Side-chain swaps in a minibinder against a DUF4123 domain-containing protein

The target is a DUF4123 domain-containing protein, possibly a single domain of it: MQRYVLVDASARPDTPQALRYYLQDLPHRSLFARQPEAEHADLGPWLVQLPEFGQAPVEGWLRALEQGHPAVAWLDSAGDFDAVFDHLETCLDLRRPNGTLALLRYWDGRVFVRLQRILTANQRLQLLGPIERWRTRVLGEDVVVSLSATDGQENCDA

Starting binder: MEDFFELLENLDFEDSKDGVVVKGKNGRIYLIATPRGDSKNFTKKDFIFEETDEDIEFLKELLK

This is the structural model for those sequences.
Amino acid sequence: MQRYVLVDASARPDTPQALRYYLQDLPHRSLFARQPEAEHADLGPWLVQLPEFGQAPVEGWLRALEQGHPAVAWLDSAGDFDAVFDHLETCLDLRRPNGTLALLRYWDGRVFVRLQRILTANQRLQLLGPIERWRTRVLGEDVVVSLSATDGQENCDA
Amino acid sequence: MEDFFELLENLDFEDSKDGVVVKGKNGRIYLIATPRGDSKNFTKKDFIFEETDEDIEFLKELLK
């Protein structure tokens, strides 16, 4: 099981610089890197692969960040970095009824919590893709979505 | 994109100064999205969303 973290680089003004400092030896890439929004990568989500064993120094920084900002999602997946990254890229497009596109801001914990009220169980499984566990912290609460929970979870509370 | 198209087609999308919002039957905001398109005209503020006290209260209700 591989460990990843999804971090909103716009969380605080210093977040992109801190990420560049902490991530020198870890695989990482902005989800905007191959998107029209590439010049705004410092305002968007970054995927980071964490060590399989032990902890990297960035994890302490991110745990502190998530106490005050809904900007950190901890992901578990059997997929490699490219599989997880490519999947999350496919989830960026939200098609509006008028035919235009918007960004589905799933990396924002405030959006992620709301999504749990409007996505069907099948759509949650589609958002997860190769991700087996997604944990984020919002207003002091952990929100966890996993494959076992989505299999039995009701979706009628919207 | 196809993954979410069916569900989100049944929700009310509204354009606002703060981006694209999706409202539920109770008038509360259920989704916040950033417009895609000519992003070279976007600034820092187009990617940052600030919630009102009312939006935060709704979020607290969802977390219970």

All structures and changes in binding described here are predictions, not measurements.

1. The first candidate combines Y30F and K40E. In the starting binder, the initial reference, strand residue Tyr30 rests on target Ile118, and loop residue Lys40 grazes target Glu39. The candidate scores below the reference and is dropped. Phe30 touches target Arg114 and Ile118, but neighbouring binder Ile29 loses its backbone hydrogen bond to Arg114. Either swap could be responsible.

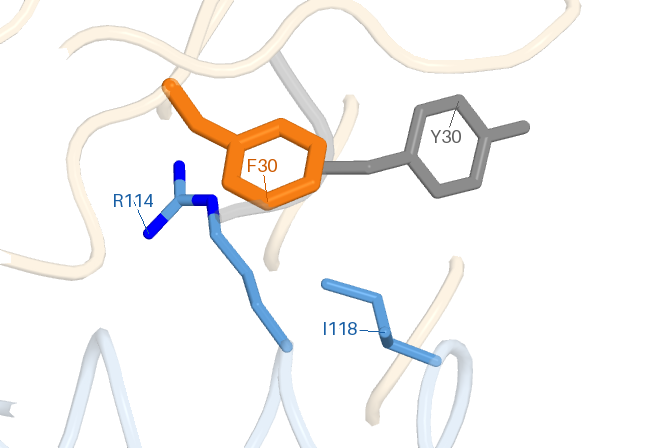
Y30F beside target Arg114 and Ile118, with the old side chain gray, the new one orange and target residues blue. Dashes in these pictures mark polar contacts in a single prediction; only those that persist from model to model count as bonds in the text.

2. M1Q changes the binder's first residue, which only brushes target Thr90. The swap is predicted to boost binding and enters the reference. Gln1 finds no lasting partner, while binder Leu7 gains contacts with target Gln123 and Gln126 and some hydrogen bonds elsewhere disappear. These contacts do not clearly explain the gain.

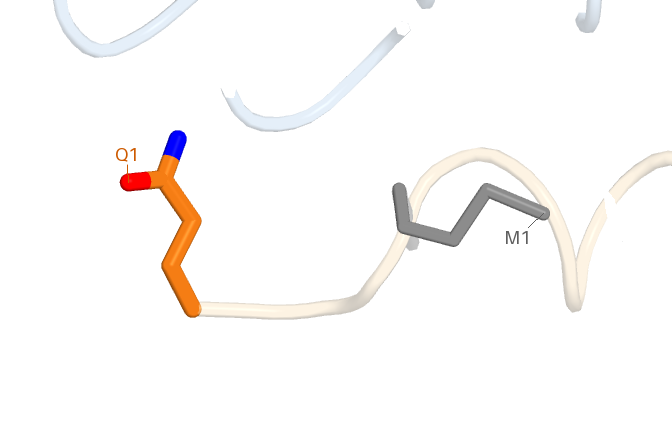
M1Q, with no target residue near enough to draw.

3. L8H and F47T alter separate patches. Leu8, in the first helix, lies against target Leu94 and Gln123, while loop residue Phe47 nestles among target Phe32, Glu37, His40 and Leu43. Predicted binding diminishes. Neither new residue holds a steady contact and the binder shifts, probably because polar side chains replace hydrophobic packing at both sites.

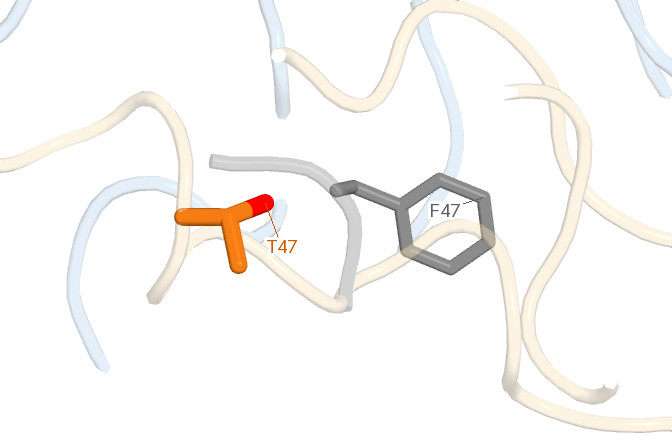
F47T, with no target residue within drawing distance.

4. L11F enlarges a loop residue that skims target Ile118, Leu119 and Gln123. This candidate scores below the reference. Phe11 settles on Ile118, but binder Leu7 loses contacts with target Gln123 and Gln126, and binder Phe13 leaves target Leu94. The ring may displace its neighbours.

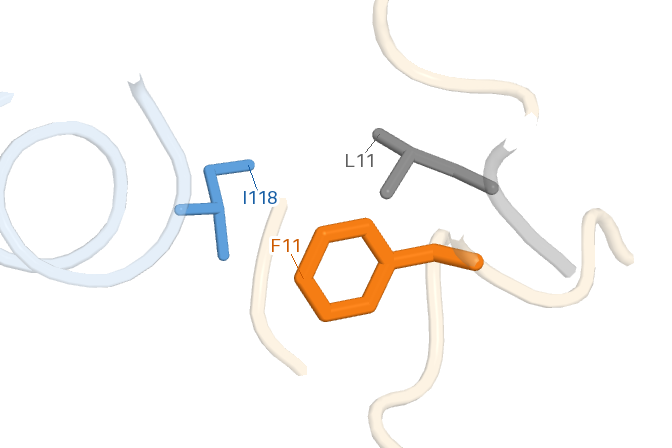
L11F beside target Ile118.

5. F4Y is paired with Y30Q. Phe4, in the first helix, sits among target Cys91, Leu104, Gln126 and Leu127; Tyr30 touches target Arg114 and Ile118 and hydrogen-bonds to Asp157. The pair is predicted to diminish binding. In a shifted pose, Tyr4 meets target Arg95, and Gln30 meets target Arg110 and Arg114. The largely nonpolar pocket may disfavor a hydroxyl, though the swap at position 30 could also contribute.

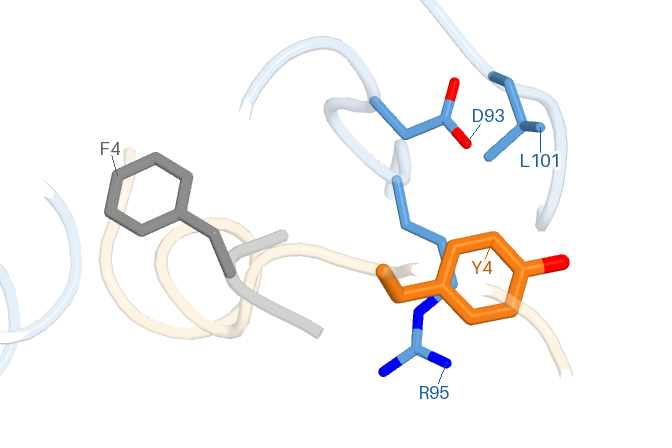
F4Y with target Asp93, Arg95 and Leu101.

6. F4D and F5Y change adjacent helix residues: Phe4 in its pocket by target Leu104, and Phe5 along target Asp93, Leu94 and Arg95. The result scores below the reference. Both new side chains merely graze target Gln126. Burying a charged aspartate among leucines is costly, which plausibly explains part of the loss.

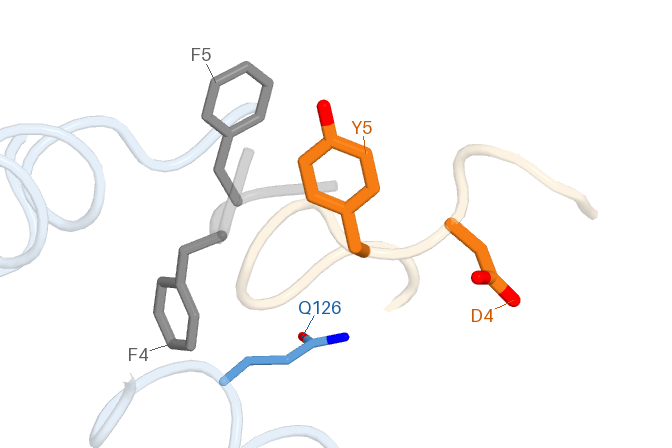
F4D and F5Y near target Gln126.

7. V20K puts a positive charge on the second strand, where Val20 contacts target Arg96 and Ala102. Predicted binding is essentially unchanged, and the reference keeps valine. Lys20 has no stable contact, but the backbone of binder Gly19 gains a hydrogen bond to Arg96. The valine's packing may matter little, or the new bond may compensate.

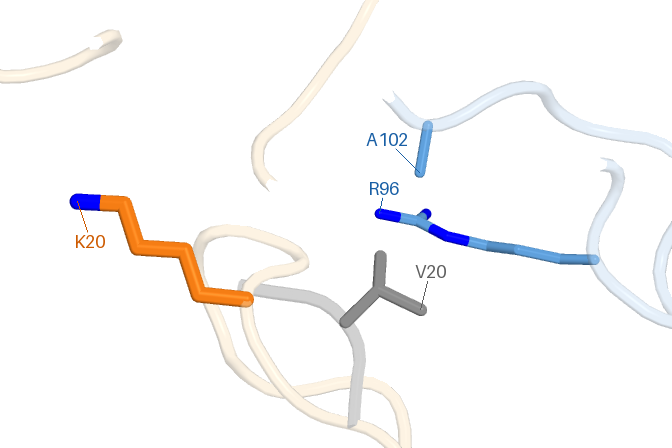
V20K with target Arg96 and Ala102.

8. V22L lengthens a strand residue touching target Ile118, and K44F replaces a loop lysine lying against target Leu43. The candidate scores far below the reference. The binder cannot be placed reliably on the target, so the new contacts and the cause of the drop remain unknown.

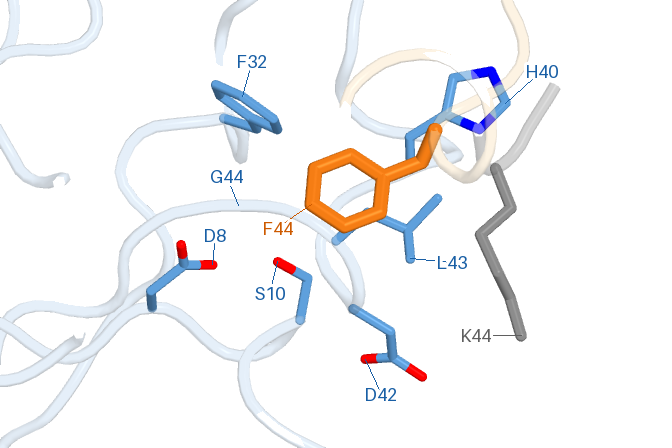
K44F, overlaid on the earlier pose, with target Asp8, Ser10, Phe32, His40, Asp42, Leu43 and Gly44.

9. F5H accompanies L59D. Phe5 lines target Asp93, Leu94 and Arg95, while Leu59, in the second helix, covers target Arg110, Val113, Val138 and Leu139. Together the swaps diminish predicted binding. His5 retains only Arg95, and Asp59 trades its packing for a salt bridge with target Arg114. That ion pair seems insufficient to repay the hydrophobic contact lost at both positions.

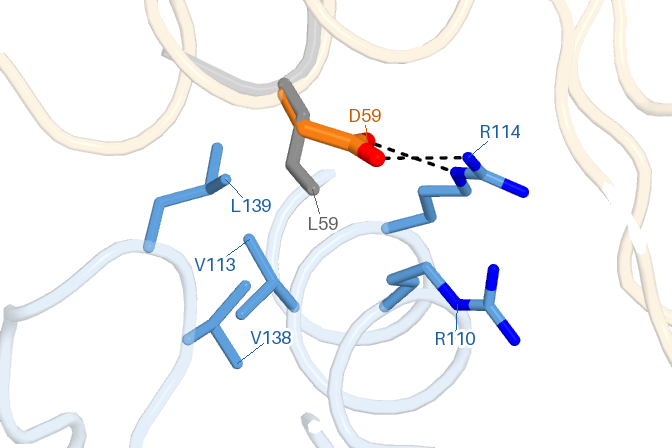
L59D with target Arg110, Val113, Arg114, Val138 and Leu139.

10. L31I and L59F keep both sites hydrophobic. Loop residue Leu31 hydrogen-bonds through its backbone to target Arg114, and Leu59 occupies the patch around target Val113. The reference scores above this candidate. Ile31 keeps the bond and Phe59 adds contact with Arg114, but binder Glu51 loses its salt bridge to that arginine and binder Leu63 leaves target Val138. The ring may crowd the site, although its effect is not isolated.

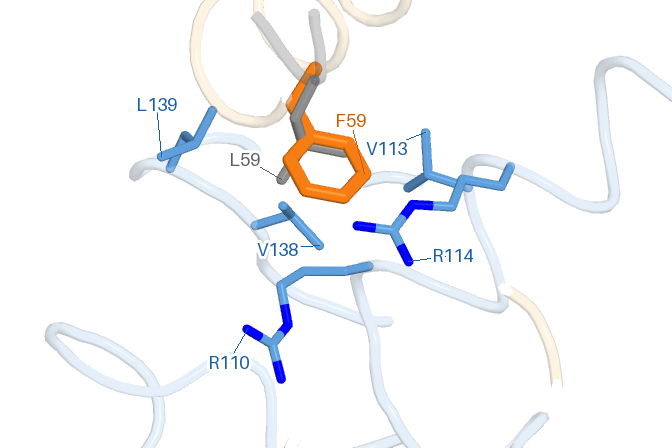
L59F among target Arg110, Val113, Arg114, Val138 and Leu139.

11. D15E lengthens a strand residue salt-bridged to target Arg96. F49S shrinks a loop residue that lies on target Arg105 and Val111, its backbone hydrogen-bonded to Arg110. Binding is predicted to diminish. Glu15 preserves the bridge, whereas Ser49 scarcely reaches Arg110 and the pose moves. Lost packing at position 49 is the likelier cause.

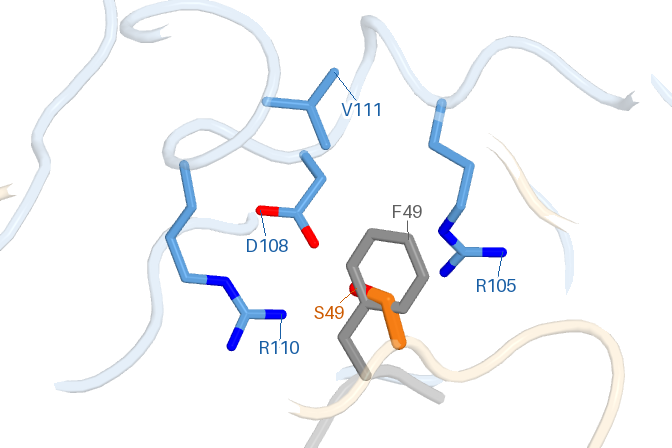
F49S with target Arg105, Asp108, Arg110 and Val111.

12. I32L moves a methyl branch in a loop residue that fits among target Leu104, Val111, Leu115 and Ile118 and pairs backbones with Arg105. This lone swap scores below the reference. Leu32 makes only glancing contacts, and the backbone hydrogen bond is gone. The site appears to select for isoleucine's shape, since leucine is similar in size and hydrophobicity.

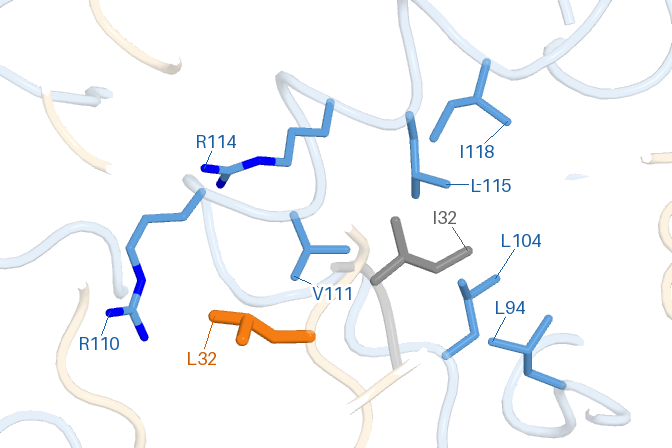
I32L among target Leu94, Leu104, Arg110, Val111, Arg114, Leu115 and Ile118.

13. A33F comes with F47L. Strand residue Ala33 lightly touches target Leu94 and Ala102 through Arg105, and Phe47 fills the site formed by target Phe32, Glu37, His40 and Leu43. Modelled binding diminishes. Phe33 reaches target Leu94, Arg96 and Ala102, while binder Val20 loses Ala102. Leu47 gives up Glu37 and His40. Crowding at 33, underfilling at 47 or both could account for the result.

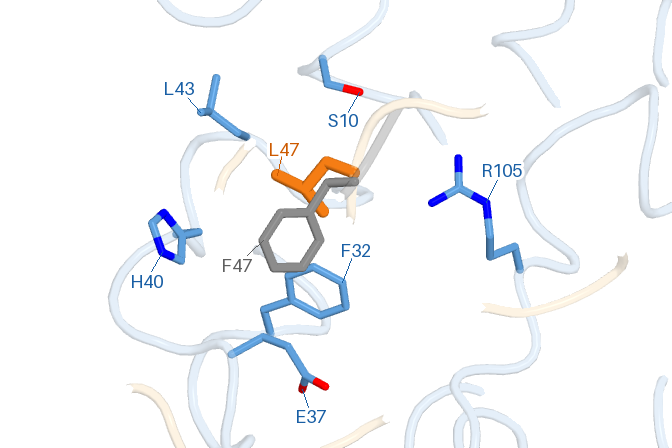
F47L with target Ser10, Phe32, Glu37, His40, Leu43 and Arg105.

14. L31R and F49L change two loop residues: Leu31, whose backbone bonds to target Arg114, and Phe49, which rests on target Arg105 and Val111. The candidate scores above the reference and replaces it. Arg31 keeps the backbone bond; Leu49 releases Val111 but retains Arg105 and a backbone bond to target Arg110. No added contact explains the gain, and neither swap can be credited alone.

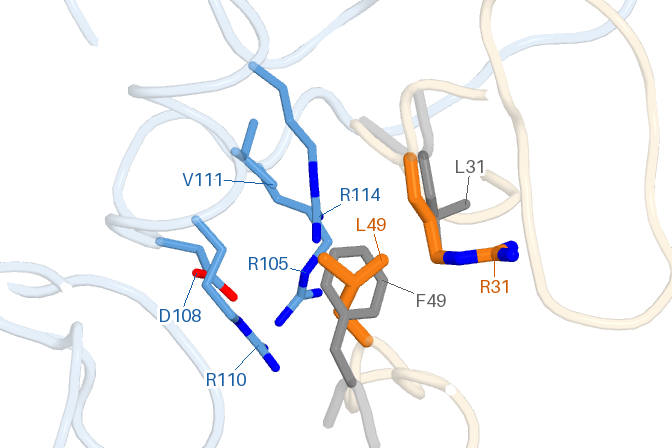
F49L and L31R with target Arg105, Asp108, Arg110, Val111 and Arg114.

15. Y30M and R31Q alter neighbours. Tyr30 contacts target Arg114, Ile118 and Asp157, and the Arg31 backbone bonds to Arg114. Predicted binding diminishes sharply. Gln31 maintains its bond and Met30 keeps Arg114 and Ile118, but Asp157 loses its hydrogen bonds to binder positions 30 and 25. The tyrosine may help secure the target's tail, though removing the charge at 31 may also matter.

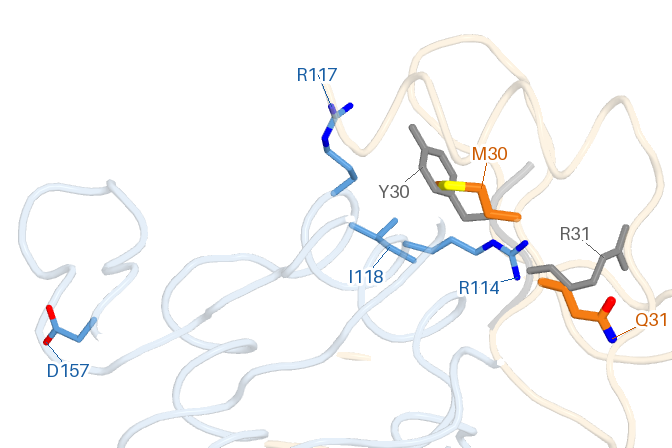
Y30M and R31Q with target Arg114, Arg117, Ile118 and Asp157.

16. F47K places a charge where Phe47 meets target Phe32, Glu37, His40 and Leu43, and L49F restores a ring where Leu49 meets target Arg105. The combination scores far below the reference. Phe49 regains target Val111, but Lys47 makes no lasting contact. Because earlier references carry Phe49, the vacated aromatic site at 47 is probably the larger cost.

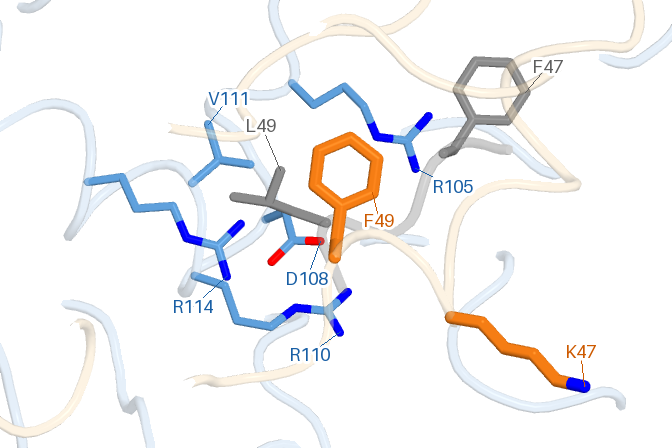
L49F and F47K with target Arg105, Asp108, Arg110, Val111 and Arg114.

17. F13W and V20I enlarge two strand residues. Phe13 lies over target Leu94, Arg96 and Pro97, and Val20 over target Arg96 and Ala102. The swaps are predicted to boost binding, and both join the reference. Trp13 keeps Leu94 and Arg96, and Ile20 keeps Arg96. Elsewhere, binder Gln1, Glu2 and Phe4 gain contacts with target Asn122, Gln123 and Leu119, respectively, so the benefit may come indirectly from better seating of the first helix.

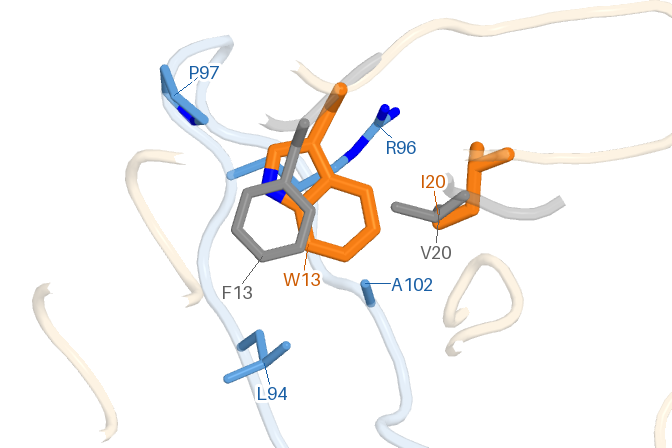
F13W and V20I with target Leu94, Arg96, Pro97 and Ala102.

18. F5Y is combined with L49F. Phe5 now rests on target Cys91 and Leu94, and Leu49 on target Arg105. This candidate scores below the reference. Tyr5 turns to hydrogen-bond with the backbone of target Thr90, while binder Gln1 and Glu2 lose their recently gained contacts. Phe49 spreads onto target Asp108, Arg110 and Val111. The hydroxyl may unsettle the first helix, or leucine may simply suit position 49 better.

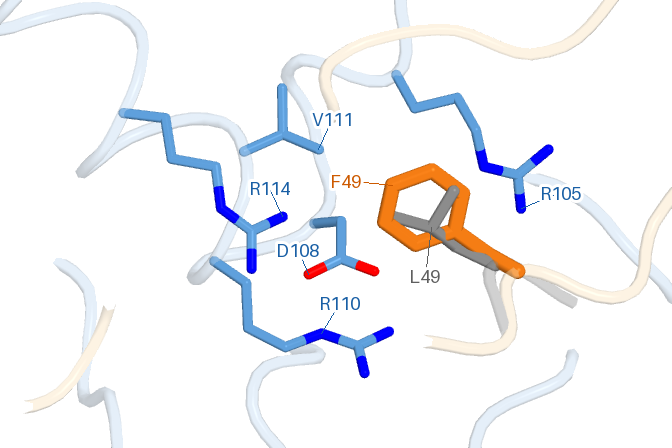
L49F with target Arg105, Asp108, Arg110, Val111 and Arg114.

The best design is candidate 17, which carries M1Q, F13W, V20I, L31R and F49L. It scores far above the starting binder, and its interface is predicted with confidence.

Final binder: QEDFFELLENLDWEDSKDGIVVKGKNGRIYRIATPRGDSKNFTKKDFILEETDEDIEFLKELLK

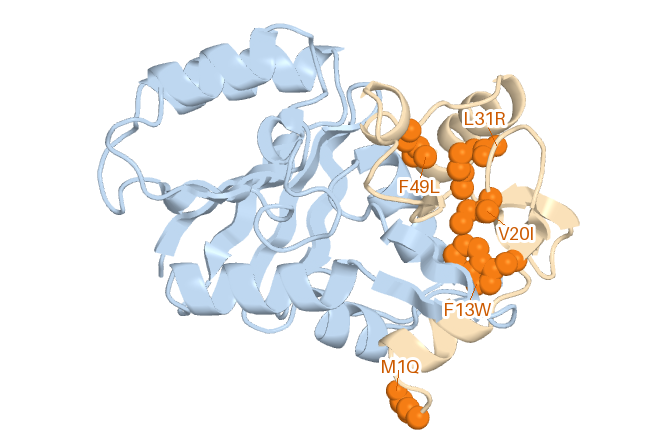
The final complex, with the target pale blue, the binder pale orange and side chains that differ from the start as orange spheres.

The predictions favor a binder with closely fitted hydrophobic side chains. On the first helix, Phe4, Phe5 and Leu8 cover the patch around target Cys91, Leu94 and Leu104. Binder Ile32 supplies a beta-branched shape beside target Val111 and Leu115, binder Phe47 an aromatic ring by target Phe32 and His40, and binder Leu59 a medium-sized nonpolar group on target Val113 and Val138. Binder Trp13 with Ile20, and Arg31 with Leu49, are favored as pairs, and Gln1 is preferred to methionine.

Polar contacts complete the modelled interface. Binder Tyr30 hydrogen-bonds to target Asp157, and binder Asp15 and Glu51 pair with target Arg96 and Arg114. Binder Arg36 bridges target Glu37 and Asp93, although no swap tests positions 36 or 51.

The predictions disfavor polar or charged replacements at binder positions 4, 5, 8, 47 and 59, serine at 49, loss of Tyr30, and new rings at 11, 33, 44 or 59. Most of this evidence comes from paired swaps, so the firmest cautions are against L11F and I32L, where a hydrophobic side chain of a different shape is enough to diminish predicted binding.